Side-chain swaps in an antibody Fv modelled against a DUF4864 domain-containing protein

The Fv covers a surface of the DUF4864 domain-containing protein made up of helices, a short loop and an adjoining strand. All structures and effects on binding here are estimates from computation, and none has been measured.

Target: MLLACASGAPASPDPVPSPDLAPEAVVKIVVGALQQNDEPADDAGIATAFRFASPGNQAATGPLARFTAMIRGGYSDMLDFERATYGRMVFQGDEAAQRVTLVQANGRRSTYVFALSKQVGGERDGCWMTDAVVPVAPQDDGLIRT

Starting Fv: VH: EVQLVQSGAEVKKPGASVKVSCKASGYIILMYQIYWVRQAPGQGLEWIGEINAAFRLKNFNEKFKSRATLTVDTSTSTAYLELSSLRSEDTAVYYCARSGDSGYWGQGTLVTVSS VL: DIQMTQSPSSLSASVGDRVTITCKASQNVDNYLAWFQQKPGKAPKGLIYSATRLQSGVPSRFSGSGSGTDFTLTISSLQPEDFATYYCQQSDSFPFTFGQGTKVEIK

In silico complex, binder last:
């Protein structure tokens, strides 16, 4: 059948942090996984997002079951959205940030800033990982309104 | 430099309420959770609950859930713990702390509950 | 609630000694275990998070080990400023709970 869609090397079906991944690729992996959250299994996208969370982020938001509840309770617009628009990645040394706007099937929009850092030492040395995902203020219906 | 600065000591009568503030500086408060811990005189540490500042999502120790209120004012970067229906057993130093890979704690607020 | 039991409850040691403190959880907490130092009259200070990861700014003589239910804090060469009470804390399940503390006295 069609092999044209696989002509490029596809991302691993179960991607993991790697020093070879630029921070833009990390954000796209996480956002894309959340977009198809239940592929191949229920909440597989959330599990991928947690896998790319930095050790400090995991310490604050884990275990995975707690992280899942947080995403479904406060970040639900990140699940199963229609499309994403990515802003310019901004760097400051070993830290980076990127604005991401998500559009729902009904046209509603939500904007987040991904904060990332390159890990130093340990098993994740040299890997860019997600430190936080912060909604843009003012949030229309969110917990952060001015 | 990361700092958490708490409001001053309080003396309250049984049945009253107290509201302790925790002003954060040196970081973006929306990126972290703030949790509250108390320490009665000569005793260990007891976790009260936490608040995620970005979404104001809260988790409580059930022991305090009916009497404790956690809030955040992002315009002033200040978290609050309010504890109502105070009793003498609530006499303690109350601490705020930042969650995760941080070791940052406020200096503590002594709340004394006496007749 | 997950009970956290520390051993010993107190110890005396000389400057330069290797000190170990253990913490046992009543059920599996994976690596959701932190260590804190508290000096008299002061707020606690974080030392170790995720069982083994050193907090920024903490001297490398401090290390953490273990996972699941059994954890150890080690001070490889005790210094005079290490006189304090040490607490473990689990953050696997609500409510988060602390050990009862271990007081370290310098001889």

Numbering is sequential along each chain. H: and L: mark heavy- and light-chain residues, and target residues have no prefix. At the start, H:L30 and H:M31 rest on strand residues V134 and A132, and H:F55 lies against G74, Y75 and P135. R66 forms a salt bridge with H:E50 and is flanked by L:F94 and L:F96. L:Y32 covers the loop at G62 and P63, while L:Y49 and L:R53 meet P55. Each round is compared with the parent sequence, the best design up to that point.

Round 1. H:L30M + H:F55L is predicted to be beneficial and becomes the parent sequence. H:M30 in CDR-H1 still rests on V134, and H:L55 in CDR-H2 keeps G74, Y75 and P135. The pose shifts, perhaps because these nonpolar side chains settle differently, but the unchanged partners single out neither swap.

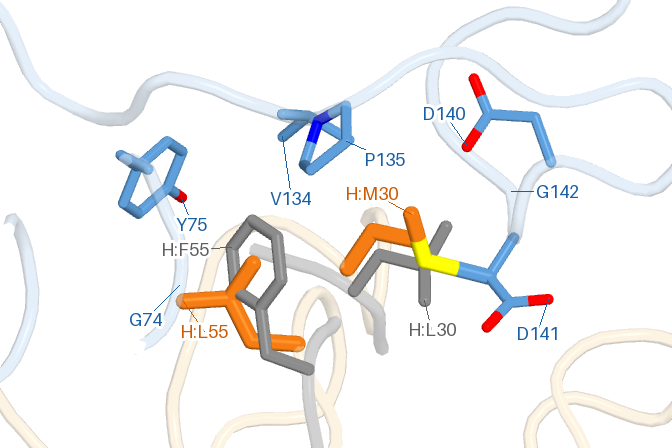
H:F55L and H:L30M near G74, Y75, V134 and P135, with old side chains gray, new ones orange and target residues blue. Each close-up shows one of several predicted models, with close polar atoms joined by dashes; only those that persist from model to model count as bonds in the text.

Round 2. H:E50D + L:S91G + L:F96Y is strongly disfavored by the calculation, which yields no reliable pose. In the parent sequence, H:E50 pairs with R66, and both CDR-L3 residues graze that arginine. The shorter aspartate may fail to reach it, although either light-chain swap could also disturb the site.

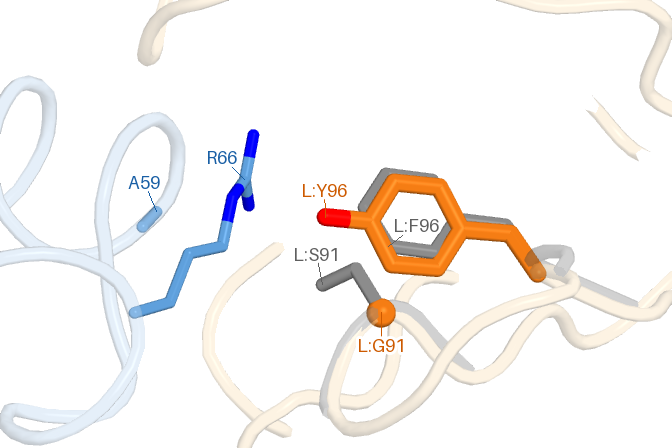
L:S91G and L:F96Y near A59 and R66, overlaid on the parent sequence's pose.

Round 3. H:I28V + L:Y32W is predicted to diminish binding sharply, and the Fv cannot be placed with confidence. H:I28 has no stable target contact, whereas L:Y32 in CDR-L1 lies on G62 and P63. The larger indole may fit poorly against this loop.

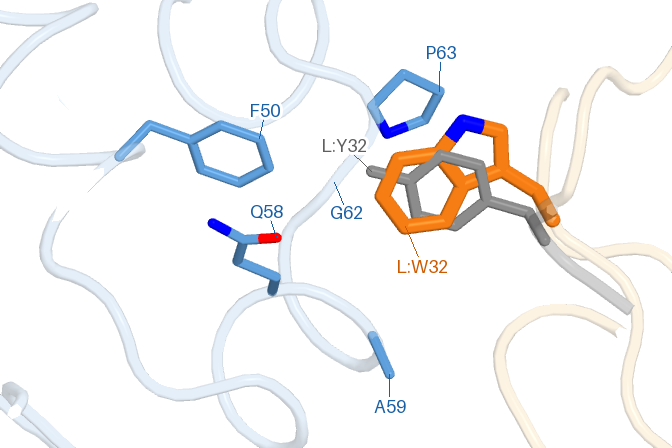
L:Y32W beside A59, G62 and P63.

Round 4. L:D92F is computed to be favorable and is carried forward. The CDR-L3 aspartate only brushes P63, while phenylalanine sits firmly against it. An aromatic face probably suits the nonpolar proline ring better than a carboxylate does.

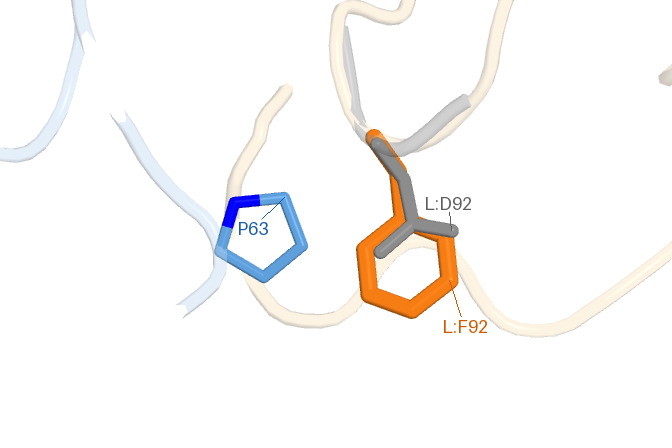
L:D92F beside P63.

Round 5. H:G100S is predicted to be neutral and is not retained. This CDR-H3 position gives up faint contacts with G56, A59 and A60, while framework residue L:Y49 gains A59. The small changes may offset each other.

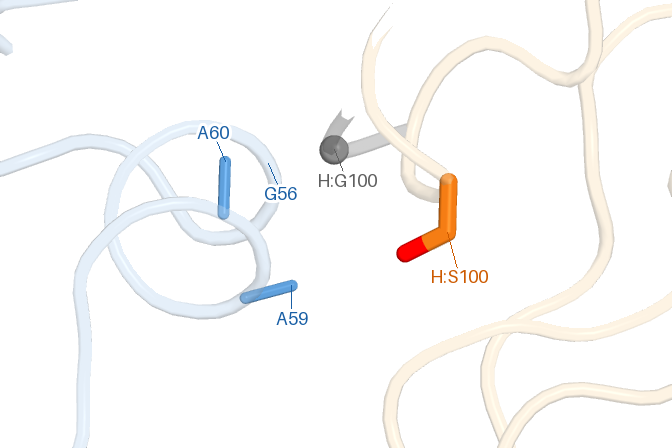
H:G100S near G56, A59 and A60.

Round 6. For H:L55F + L:R53F + L:S91F, the predicted effect is strongly negative. H:F55 adds P135 to its contacts with G74 and Y75, and L:F53 in CDR-L2 stays on P55. L:F91 still grazes G62 and P63 but loses the serine's light contacts with A59 and R66. Crowding by the new rings is possible, but these modest contact changes do not explain so large a loss.

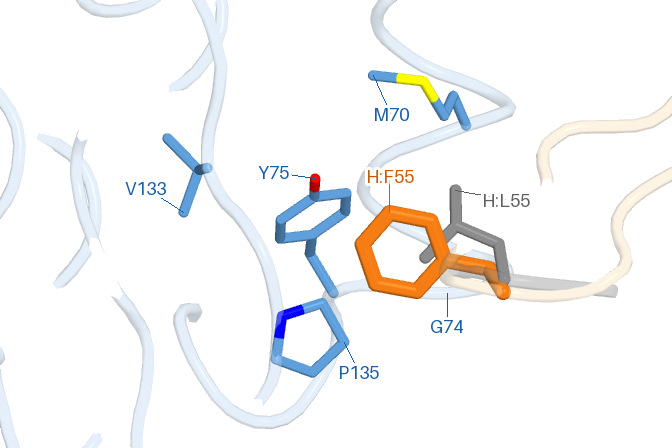
H:L55F near G74, Y75 and P135.

Round 7. H:A53P + H:L57D + H:G100S is predicted to boost binding, and all three swaps enter the parent sequence. In CDR-H2, position 53 has no lasting target contact before or after, and H:D57 drops leucine's faint contacts with M70, G73 and G74. H:S100 skims G56, A59 and A60 as glycine does, and the L:F92 backbone gains a hydrogen bond to R66. Since H:G100S alone is neutral in round 5, the gain may involve a stiffer or more soluble CDR-H2.

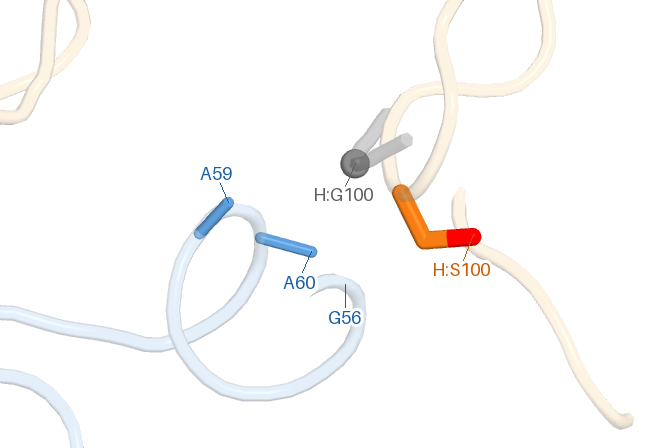
H:G100S alongside G56, A59 and A60.

Round 8. H:R56I + H:S99D + L:S91Q is computed to be highly unfavorable, with no dependable binding geometry. In the parent sequence, H:R56 makes no stable contact, H:S99 grazes A60, and the L:S91 backbone hydrogen-bonds to R66. A charge beside A60 or extra bulk near R66 could be responsible.

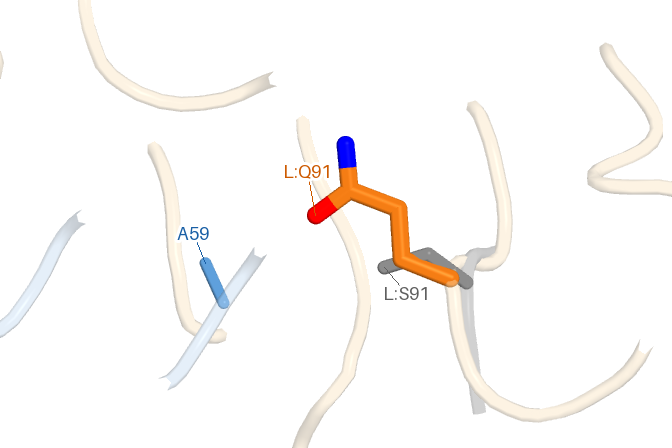
L:S91Q near A59.

Round 9. H:Y32K + H:Q33F is favored by the calculation and gives the new parent sequence. Neither residue at H:32 engages the target steadily, but H:F33 in CDR-H1 rests on T61, where glutamine only brushes A60 and T61. The H:E50 salt bridge to R66, which had lapsed, returns, as does the H:L55 contact with P135. R66 loses its backbone hydrogen bonds to L:S91 and L:F92 and its packing with L:F96. The new nonpolar contacts and the ion pair plausibly outweigh these losses, though neither swap is tested alone.

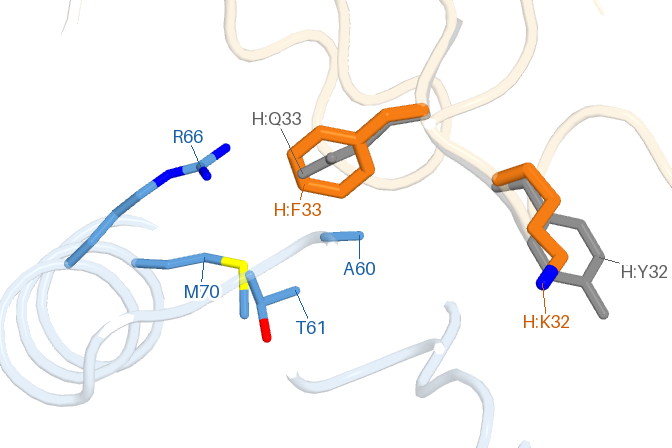
H:Q33F and H:Y32K near A60, T61, R66 and M70.

Round 10. The predicted effect of L:Y32F + L:S50G is negligible, and the parent sequence stands. L:F32 keeps tyrosine's contacts with A59, G62 and P63, suggesting that the ring matters more than the hydroxyl. L:G50 in CDR-L2 loses slight contacts with P55 and A59, while L:Y49 picks up G56.

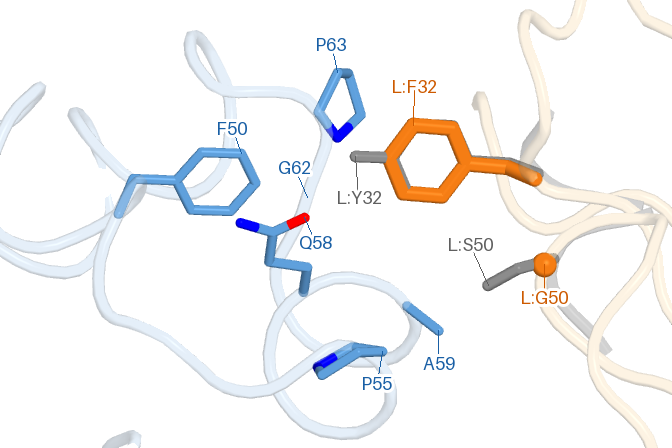
L:Y32F and L:S50G near P55, A59, G62 and P63.

Round 11. H:Y27T + H:M30H is predicted to be strongly deleterious. Position H:27 has no regular target contact with either residue, and H:H30 remains on V134. The pose shifts, parting H:M31 from A115 and H:L55 from P135, while H:F33 gains M70, H:S99 gains A60 and L:Y49 gains G56. A more polar residue on V134, or the loss of a ring supporting CDR-H1, may loosen the hold on the strands.

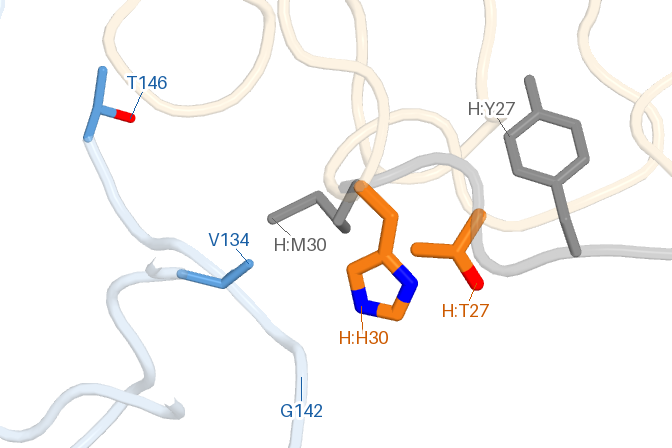
H:M30H and H:Y27T, with V134, G142 and T146.

Round 12. H:L55P is disfavored by the calculation. Leucine spans G74, Y75 and P135, and proline holds none of them. Its short ring probably cannot reach this patch and may also reshape CDR-H2.

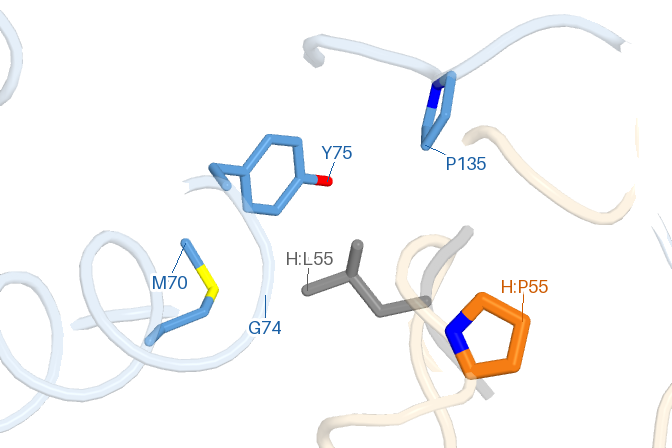
H:L55P near G74, Y75 and P135.

Round 13. H:I28E + H:M30N + H:L55F is predicted to diminish binding greatly. H:E28, like isoleucine, has no stable contact, and H:F55 keeps leucine's partners. H:N30 only grazes V134, and H:M31 loses A115, although H:F33 gains M70. As in round 11, a polar residue at H:30 accompanies weaker strand packing, suggesting that V134 prefers a nonpolar partner.

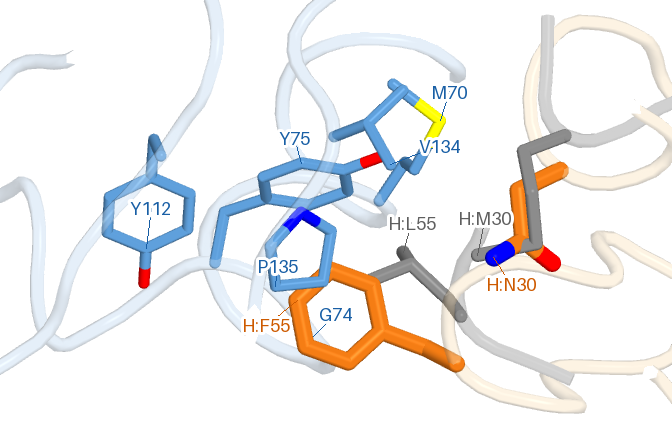
H:L55F and H:M30N near G74, Y75, V134 and P135.

Round 14. H:L55F + L:R53S is computed to be unfavorable. H:F55 again covers G74, Y75 and P135, but L:S53 loses arginine's contact with P55. Serine's short reach is a plausible cause, though phenylalanine at H:55 may also contribute.

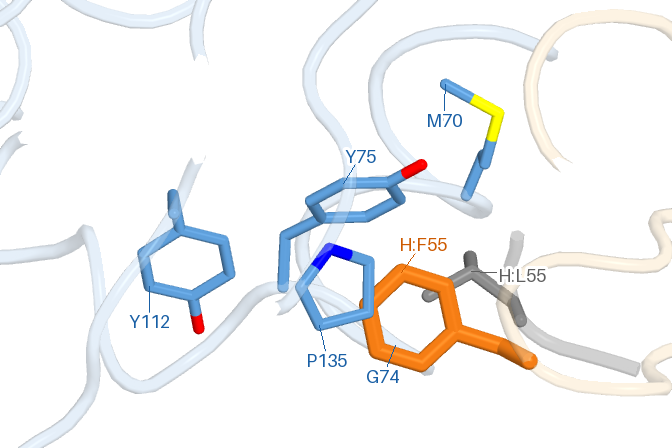
H:L55F with M70, G74, Y75 and P135.

Round 15. The calculation strongly disfavors H:I29H + L:Y32S and finds no trustworthy pose. Serine removes the ring that covers A59, G62 and P63. H:I29 makes no steady target contact, but replacing it could disturb the fold of CDR-H1.

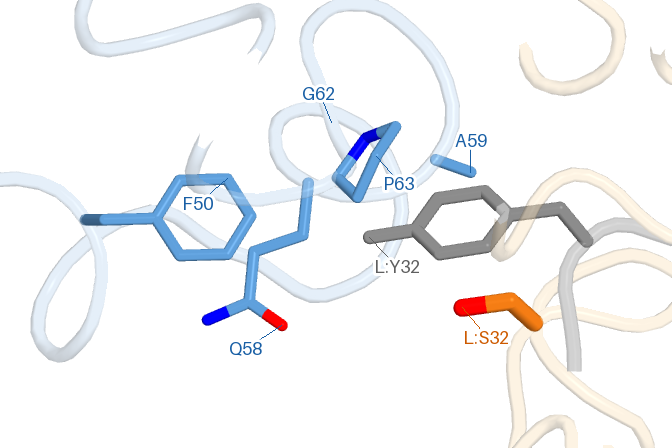
L:Y32S near A59, G62 and P63.

Round 16. H:Y27W + L:Y32W is predicted to be highly deleterious, again leaving the pose uncertain. H:Y27 has no persistent target contact, while L:Y32 lies across A59, G62 and P63. The echo of round 3 suggests that tryptophan is too large at L:32, although both rounds also alter CDR-H1.

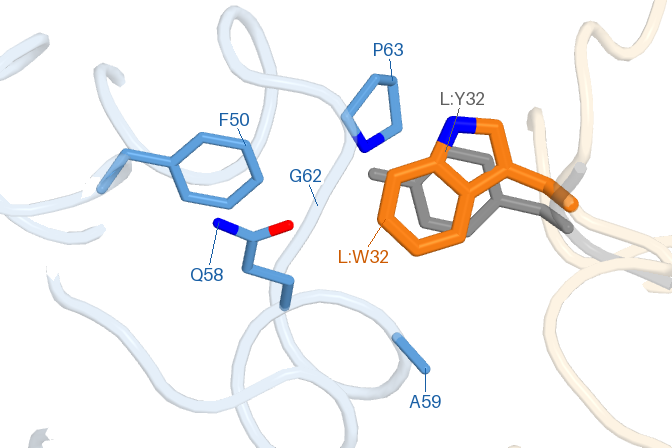
L:Y32W near Q58, A59, G62 and P63.

The best design is the parent sequence from round 9, carrying H:L30M + H:Y32K + H:Q33F + H:A53P + H:F55L + H:L57D + H:G100S + L:D92F. Its interface is confidently modelled, and it is predicted to be far more favorable than the starting Fv.

Final Fv: VH: EVQLVQSGAEVKKPGASVKVSCKASGYIIMMKFIYWVRQAPGQGLEWIGEINPALRDKNFNEKFKSRATLTVDTSTSTAYLELSSLRSEDTAVYYCARSSDSGYWGQGTLVTVSS VL: DIQMTQSPSSLSASVGDRVTITCKASQNVDNYLAWFQQKPGKAPKGLIYSATRLQSGVPSRFSGSGSGTDFTLTISSLQPEDFATYYCQQSFSFPFTFGQGTKVEIK

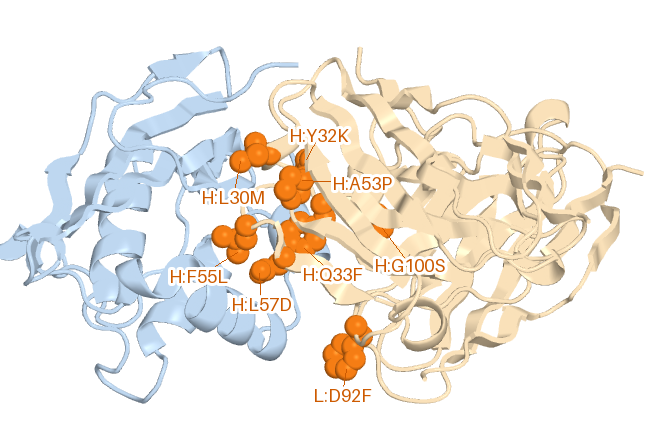
The final complex, with the target pale blue, the binder pale orange and side chains that differ from the start as orange spheres.

On this target, the predictions favor broad nonpolar packing around a salt bridge between H:E50 and R66, with L:F94 alongside the arginine. Methionines at H:30 and H:31 cover V134, A115 and A132, and leucine at H:55 bridges G74, Y75 and P135. Aromatic rings suit the helix and loop surface: H:F33 on T61, tyrosine or phenylalanine at L:32 over A59, G62 and P63, and L:F92 on P63, the only gain traced to a single swap. L:Y49 and the long side chain of L:R53 cover P55, and H:D101 meets G56.

The predictions disfavor proline at H:55. On the less certain evidence of combined swaps, they also argue against returning H:55 to phenylalanine, placing polar residues at H:30, shortening H:E50 or L:R53, replacing L:S91, putting tryptophan or serine at L:32, and altering H:27 to H:29.